Engineer: How does a binder grip a helical surface where acidic side chains and a few arginines surround a small nonpolar patch? That is the problem posed by this site on a DUF7344 domain-containing protein from Haloprofundus, and the starting point is an 88-residue minibinder.

Target: MAQKSNTEAVTTSRLLSSQRRVHALLALREAEAAMTLPVLVYETALREVDSPSDVTEDHLERVEITLRHVHLPKLAEFEVIRHDPDDERVSLTDDVETLESIIEAVF

Starting binder: SRERERERRALRAFRTTLEIILEALEEKGMRPEDEEVRTLLDLAEEVATAPEFRGARGPVVGRLPKAVEGDVEAIRRVLRRVRALERR

This is the structural model for those sequences.
Amino acid sequence: MAQKSNTEAVTTSRLLSSQRRVHALLALREAEAAMTLPVLVYETALREVDSPSDVTEDHLERVEITLRHVHLPKLAEFEVIRHDPDDERVSLTDDVETLESIIEAVF
Amino acid sequence: SRERERERRALRAFRTTLEIILEALEEKGMRPEDEEVRTLLDLAEEVATAPEFRGARGPVVGRLPKAVEGDVEAIRRVLRRVRALERR
Repeated sequence: MAQKSNTEAVTTSRLLSSQRRVHALLALREAEAAMTLPVLVYETALREVDSPSDVTEDHLERVEITLRHVHLPKLAEFEVIRHDPDDERVSLTDDVETLESIIEAVF
Repeated sequence: SRERERERRALRAFRTTLEIILEALEEKGMRPEDEEVRTLLDLAEEVATAPEFRGARGPVVGRLPKAVEGDVEAIRRVLRRVRALERR
């Protein structure tokens, strides 16, 4: 299968090196729809705490900064997500083969 | 005012970015050359030199150290200053 080249394995490993990046991917997969950045930030933050009441404004700010400047650009670079800068909606790419390999690896 | 609000949000973003960098270096054992840390260091430099902080009624952020080189002690000094500015 072409998806299992050494290049894909290296790409998957790099994308999985951040738990926050993994949580954002899981949130997008569960939604099965595009999200705005604020919604994705909240859904990602929820996966980092034991209870929704543990999500604070400081936590949301940290998630937003890292998603906006570090994680989403990397995910878009590897074509795992689509990020529309005009309306700031984020969704998973249509490439089912790439997505399944990455998503299943993060279980 | 809107200008003051913009300055407050930028100062908060700068402080938070510095805190993320410190966490990466001290808690996660990352190094300044790691891609995530380099990106955040570049962001911190960009925020510190942004138009919101220079020429307008901007706070003293434009006089903060220009280079945050991944030196934990330098970052801590800047962070203490930024937090003091936020309280005003």

Analyst: The binding effects here all come from predicted structures, and neither structures nor effects are measured. The binder's first helix sets Arg12 and Arg15 against target Glu61 and Asp58, with Thr16 and Ile20 around target Ile65. Its second helix covers target His69 and Val70.

Engineer: Take Glu19Arg/Glu23Gln in the binder's first helix. Glu19 has no steady partner, and Glu23 only grazes target Arg62.

Analyst: The calculation strongly disfavors this candidate and finds no reliable binding arrangement. Removing two acids and adding a positive charge near target Arg62 may be electrostatically costly, though the changes cannot be separated. The starting design remains the baseline.

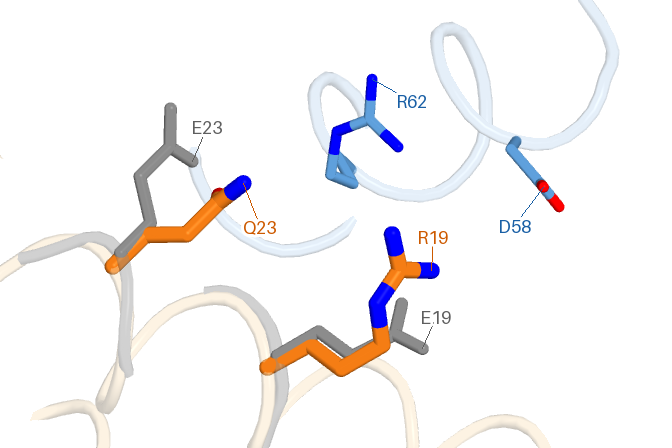
Glu19Arg/Glu23Gln near target Asp58 and Arg62, with old side chains gray, new ones orange and target residues blue. Each close-up shows one of several predicted models, with close polar atoms joined by dashes; the text goes by what most predictions agree on, which may be fewer bonds.

Engineer: What about Ala13Arg/Thr39Arg? Ala13 brushes target Glu61 and Ile65, while Thr39, in the second helix, rests on target Val70.

Analyst: Predicted affinity increases, and both changes enter the baseline. Arg13 forms salt bridges with target Glu61 and Glu64 and lies against Ile65, despite the like charge of target Arg68 nearby. Arg39 only skims the target from His69 to Lys74. Binder Arg12 and Glu35 lose their bridges to target Glu61 and Lys74, respectively. Arg13's reach into the acidic patch is a plausible source of the gain, but the credit belongs to the pair.

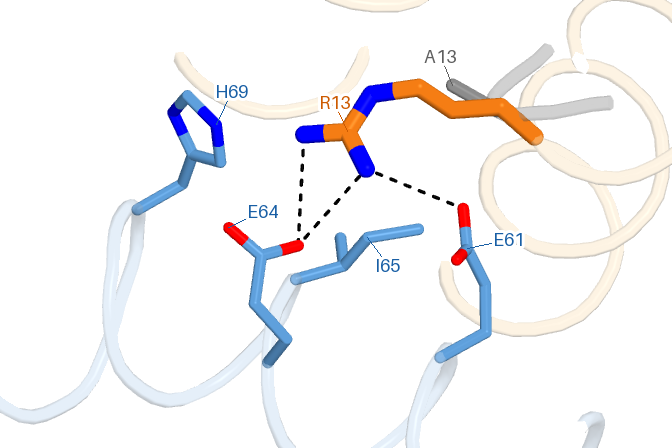
Ala13Arg with target Glu61, Glu64, Ile65 and His69.

Engineer: Binder Ile20 nestles against target Arg62, Ile65 and Thr66. How does Ile20Gln fare?

Analyst: It is predicted to be very harmful, leaving no dependable model of the complex. Isoleucine offers a branched hydrocarbon surface, whereas an amide tucked into that spot would probably give up water without finding good hydrogen bonds. Ile20 stays.

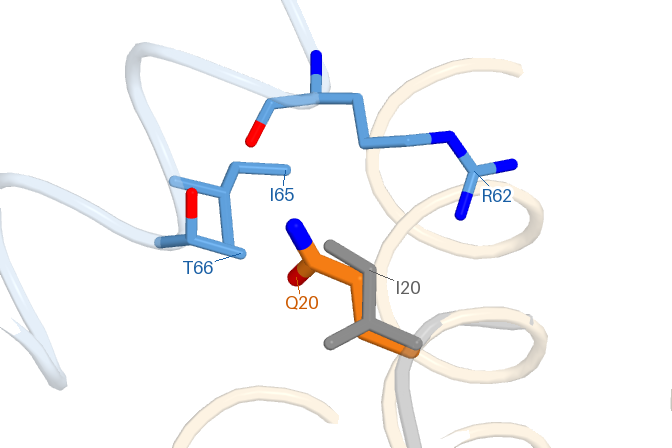
Ile20Gln laid onto the baseline pose, with target Arg62, Ile65 and Thr66.

Engineer: And Glu23Asp/Leu40Phe? Glu23 has its faint contact with target Arg62, and Leu40, in the second helix, leans on target Val70.

Analyst: Predicted affinity decreases, so neither is kept. Asp23 has no steady partner, while Phe40 spreads across target Ile65, Thr66 and Val70, and binder Arg39 gains a hydrogen bond to the backbone of target His69. Broader contact need not mean a better fit: the ring may be too bulky, or shortening the acid may be costly.

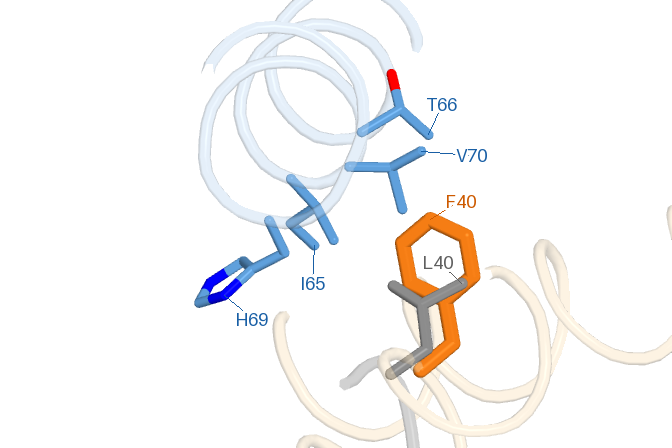
Leu40Phe with target Ile65, Thr66, His69 and Val70.

Engineer: Consider Thr16Val/Arg57Phe. Thr16 sits against target Glu61, Arg62 and Ile65. Binder Arg57, in the third helix, makes no lasting target contact.

Analyst: The pair is predicted to be harmless but no real help, and the baseline stands. Val16 touches the same residues, and Phe57 has no steady partner either. Valine has nearly the shape of threonine, which suggests that the hydroxyl at position 16 is dispensable.

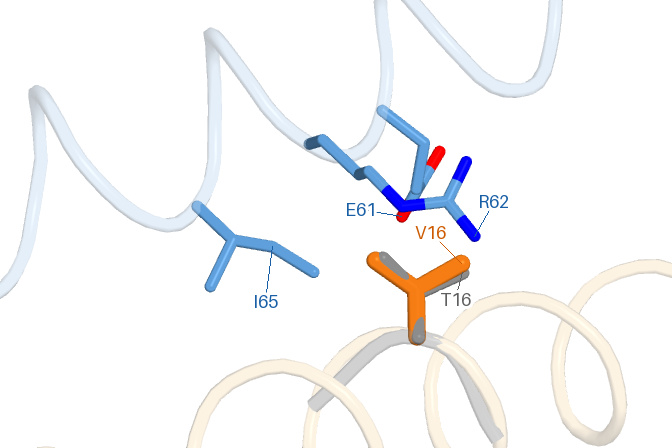
Thr16Val with target Glu61, Arg62 and Ile65.

Engineer: Binder Glu36 and Leu40 both lie against target Val70. What happens with Glu36Leu/Leu40Thr?

Analyst: This candidate is disfavored by the calculation and set aside. Leu36 keeps the Val70 contact, but Thr40 hardly reaches it. Binder Arg39 settles onto Val70 and Glu35 regains its bridge to target Lys74, without making up the difference. The short, polar threonine may leave the nonpolar patch poorly covered, though losing Glu36 could also matter.

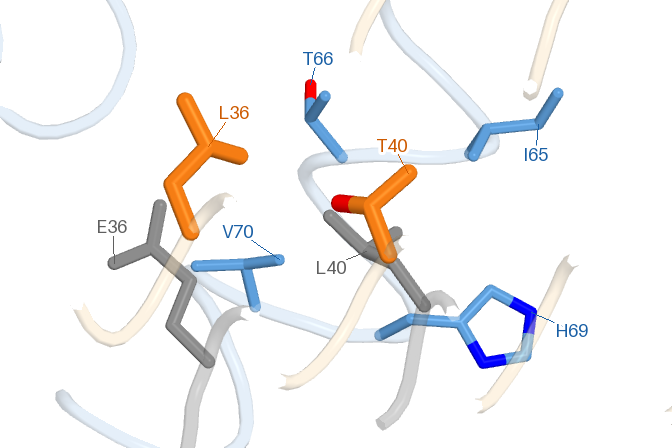
Glu36Leu/Leu40Thr with target Ile65, Thr66, His69 and Val70.

Engineer: How about Arg13Phe/Leu40Gln? Arg13 bridges target Glu61 and Glu64 and touches Ile65, while Leu40 covers target Val70.

Analyst: Predicted affinity decreases sharply, with no trustworthy placement of the binder, so both are dropped. Phenylalanine cannot pair with the acids, and glutamine brings a polar group to the nonpolar patch. Either mismatch could be responsible.

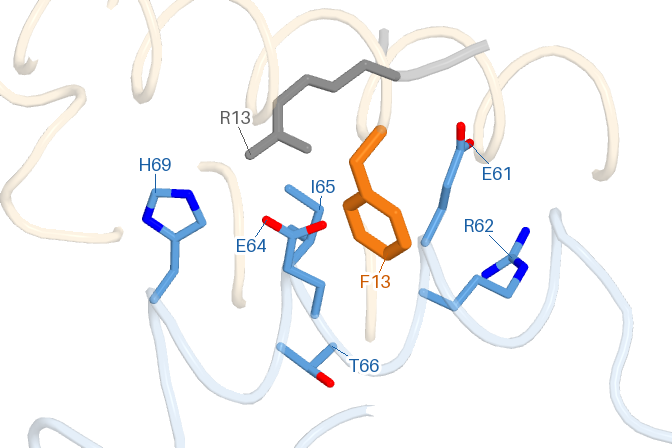
Arg13Phe with target Glu61, Arg62, Glu64, Ile65, Thr66 and His69.

Engineer: What does Ile20Arg do to the spot where isoleucine meets target Arg62, Ile65 and Thr66?

Analyst: The calculation heavily disfavors it and settles on no convincing complex. Ile20 is retained. As with glutamine, a polar group probably spoils a close nonpolar fit, and this one also puts positive charge beside target Arg62.

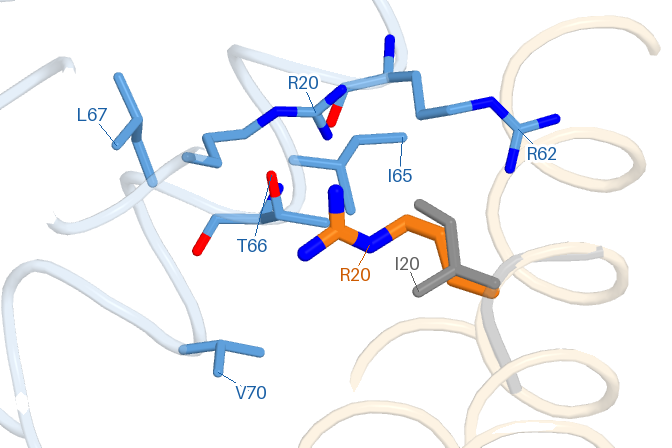
Binder Ile20Arg laid onto the baseline pose, with the target's own Arg20, Arg62, Ile65, Thr66, Leu67 and Val70.

Engineer: Take Arg12His/Leu40Phe. In this baseline, binder Arg12 forms a salt bridge with target Glu57, and Leu40 rests on target Val70.

Analyst: The combination is predicted to be harmful and is not adopted. His12 touches and hydrogen-bonds to target Asp58 and Glu61, while Phe40 again spans Ile65, Thr66 and Val70. Phenylalanine here has now lost ground with different companions, which casts suspicion on its bulk without isolating it. The lost salt bridge may contribute too.

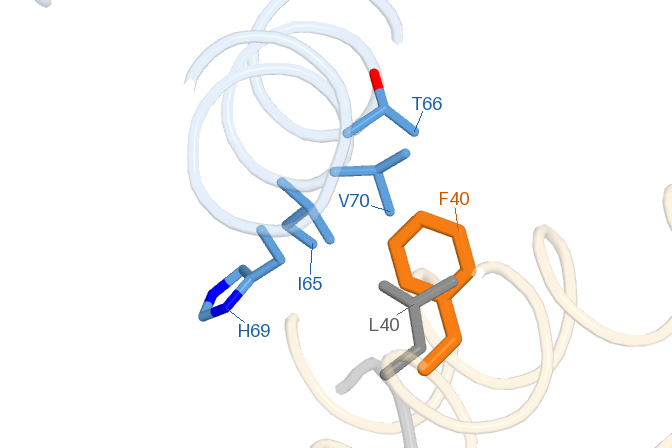
Leu40Phe beside target Ile65, Thr66, His69 and Val70.

Engineer: What of Glu23Leu alone, where the glutamate only grazes target Arg62?

Analyst: Predicted affinity decreases steeply, so Glu23 stays. Leu23 has no steady target partner, and the contacts do not explain so large a loss. Glutamate might matter through longer-range electrostatics or the binder's own helix, but that is conjecture.

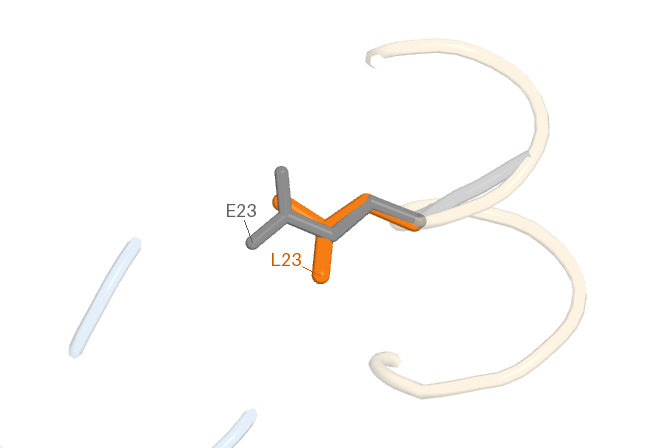
Glu23Leu with the old binder laid onto the new pose, and no target residue close enough to draw.

Engineer: And Arg13His, replacing the arginine that bridges target Glu61 and Glu64 and lies against Ile65?

Analyst: Predicted affinity is essentially unchanged, and the baseline keeps arginine. His13 hydrogen-bonds to target Glu61 and still contacts Ile65. The salt bridges therefore seem replaceable, perhaps because a hydrogen bond plus packing is enough, or because histidine avoids repulsion from target Arg68.

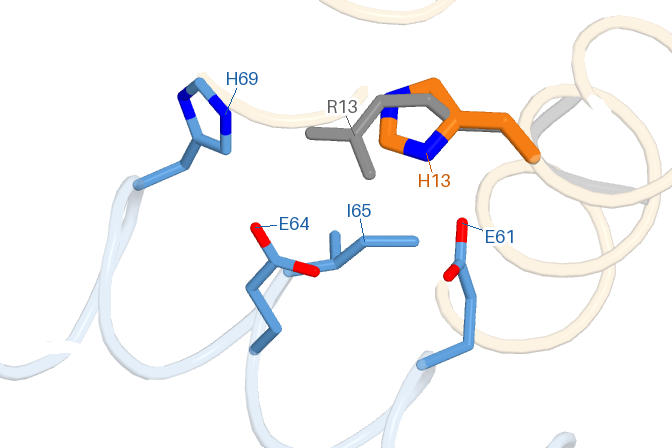
Arg13His with target Glu61, Glu64, Ile65 and His69.

Engineer: How does Thr16Leu compare? The threonine touches target Glu61, Arg62 and Ile65.

Analyst: It is favored by the calculation and joins the baseline. Leu16 lies against target Asp58, Glu61 and Arg62, giving up Ile65, and binder Arg12 recovers its bridge to Glu61. Since the valine candidate made no difference, simply removing the hydroxyl seems insufficient. Leucine probably reaches farther over the hydrocarbon stems of these charged residues, and it also suits a helix better.

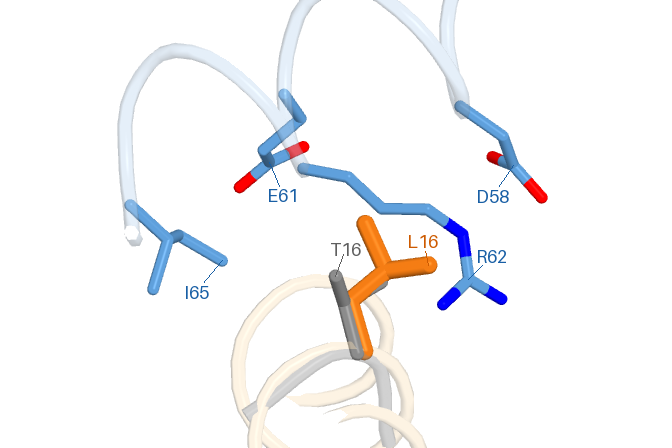
Thr16Leu with target Asp58, Glu61, Arg62 and Ile65.

Engineer: Consider Arg12Met/Glu19Leu. Binder Arg12 now pairs with target Glu61, and binder Glu19 with target Arg62.

Analyst: Together they are predicted to be severely harmful, and no credible bound structure emerges. Neither is kept. Both changes remove a salt bridge partner, so the likely cost is lost charge complementarity, though their shares are unknown.

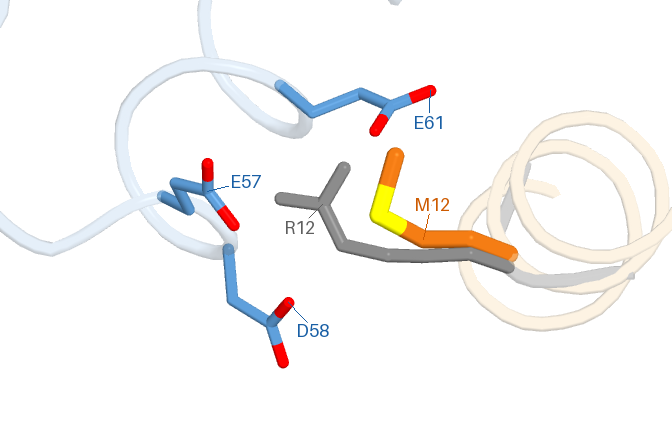
Arg12Met laid onto the baseline pose, with target Glu57, Asp58 and Glu61.

Engineer: Binder Glu36 rests on target Val70. What does Glu36Val do?

Analyst: Predicted affinity decreases, and glutamate remains. Val36 still touches Val70, and binder Arg39 gains a hydrogen bond to the backbone of target His69, so the contacts offer no clear explanation. The leucine candidate also lost ground, hinting that this position benefits from a polar tip.

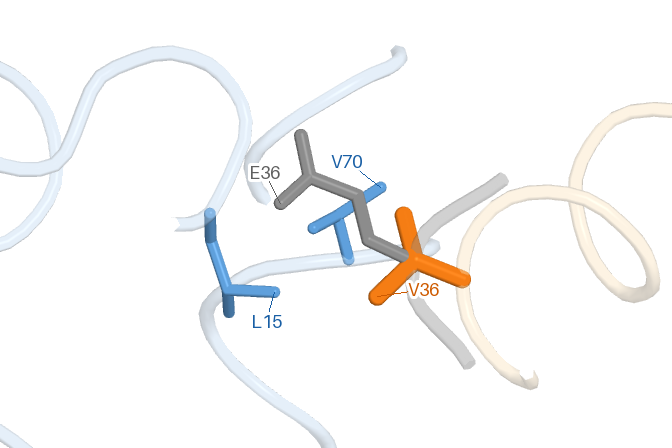
Glu36Val with target Leu15 and Val70.

Engineer: With Leu16 in place, how does Ile20Arg fare? Ile20 still meets target Arg62, Ile65 and Thr66.

Analyst: Again it is strongly disfavored by the calculation, with no reliable docking, and is discarded. The neighboring leucine apparently does nothing to relieve the mismatch.

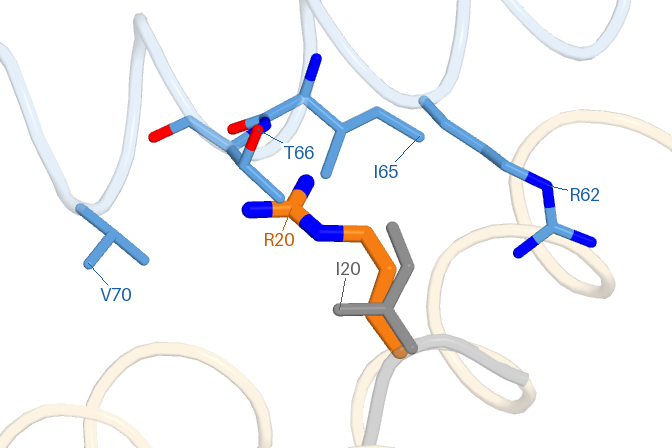
Ile20Arg laid onto the baseline pose, with target Arg62, Ile65, Thr66 and Val70.

Engineer: What about Glu36Phe/Arg39Gln? Glu36 lies on target Val70, and Arg39 skims target His69, Val70 and Pro73.

Analyst: Predicted affinity decreases greatly, the binder's position becomes uncertain, and the baseline holds. This fits the poor showing of other nonpolar residues at position 36, although the loss of Arg39 may share the blame.

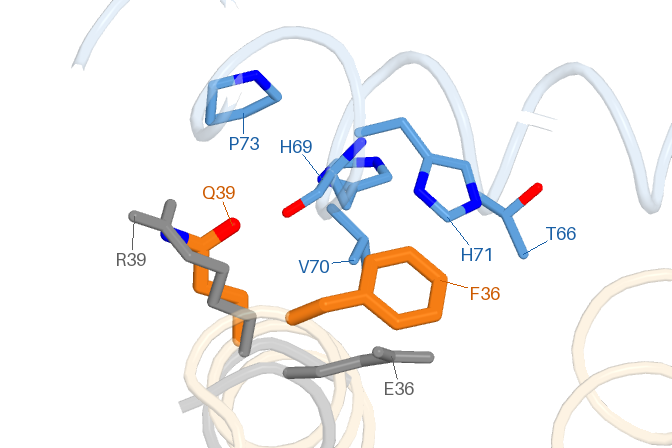
Glu36Phe/Arg39Gln laid onto the baseline pose, with target Thr66, His69, Val70, His71 and Pro73.

Engineer: Which design comes out best overall?

Analyst: The one carrying Ala13Arg/Thr16Leu/Thr39Arg. Its predicted binding is far better than the start's, and its interface is modelled with confidence.

Best design: SRERERERRALRRFRLTLEIILEALEEKGMRPEDEEVRRLLDLAEEVATAPEFRGARGPVVGRLPKAVEGDVEAIRRVLRRVRALERR

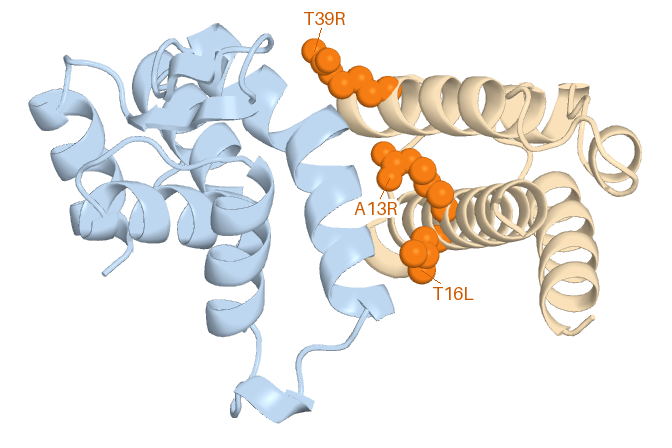
The whole final complex, with the target pale blue, the binder pale orange and side chains that differ from the start as orange spheres.

Engineer: So what does this target want from a binder?

Analyst: The predictions favor a nonpolar center bordered by matched charges. Binder Ile20 fits against target Arg62, Ile65 and Thr66, and Leu16 covers the stems of Asp58, Glu61 and Arg62. Binder Leu40 and Glu36 cover target Val70, with Leu43, never varied, on His69. Around them, binder Arg12, Arg13 and Arg15 meet the target's acids, with histidine an acceptable alternative at 13, and binder Glu19 pairs with target Arg62.

They argue most clearly against glutamine or arginine at binder position 20, leucine at 23 and valine at 36. Evidence from paired changes also discourages aromatic or polar replacements for Leu40, and stripping the charges from positions 12 and 19.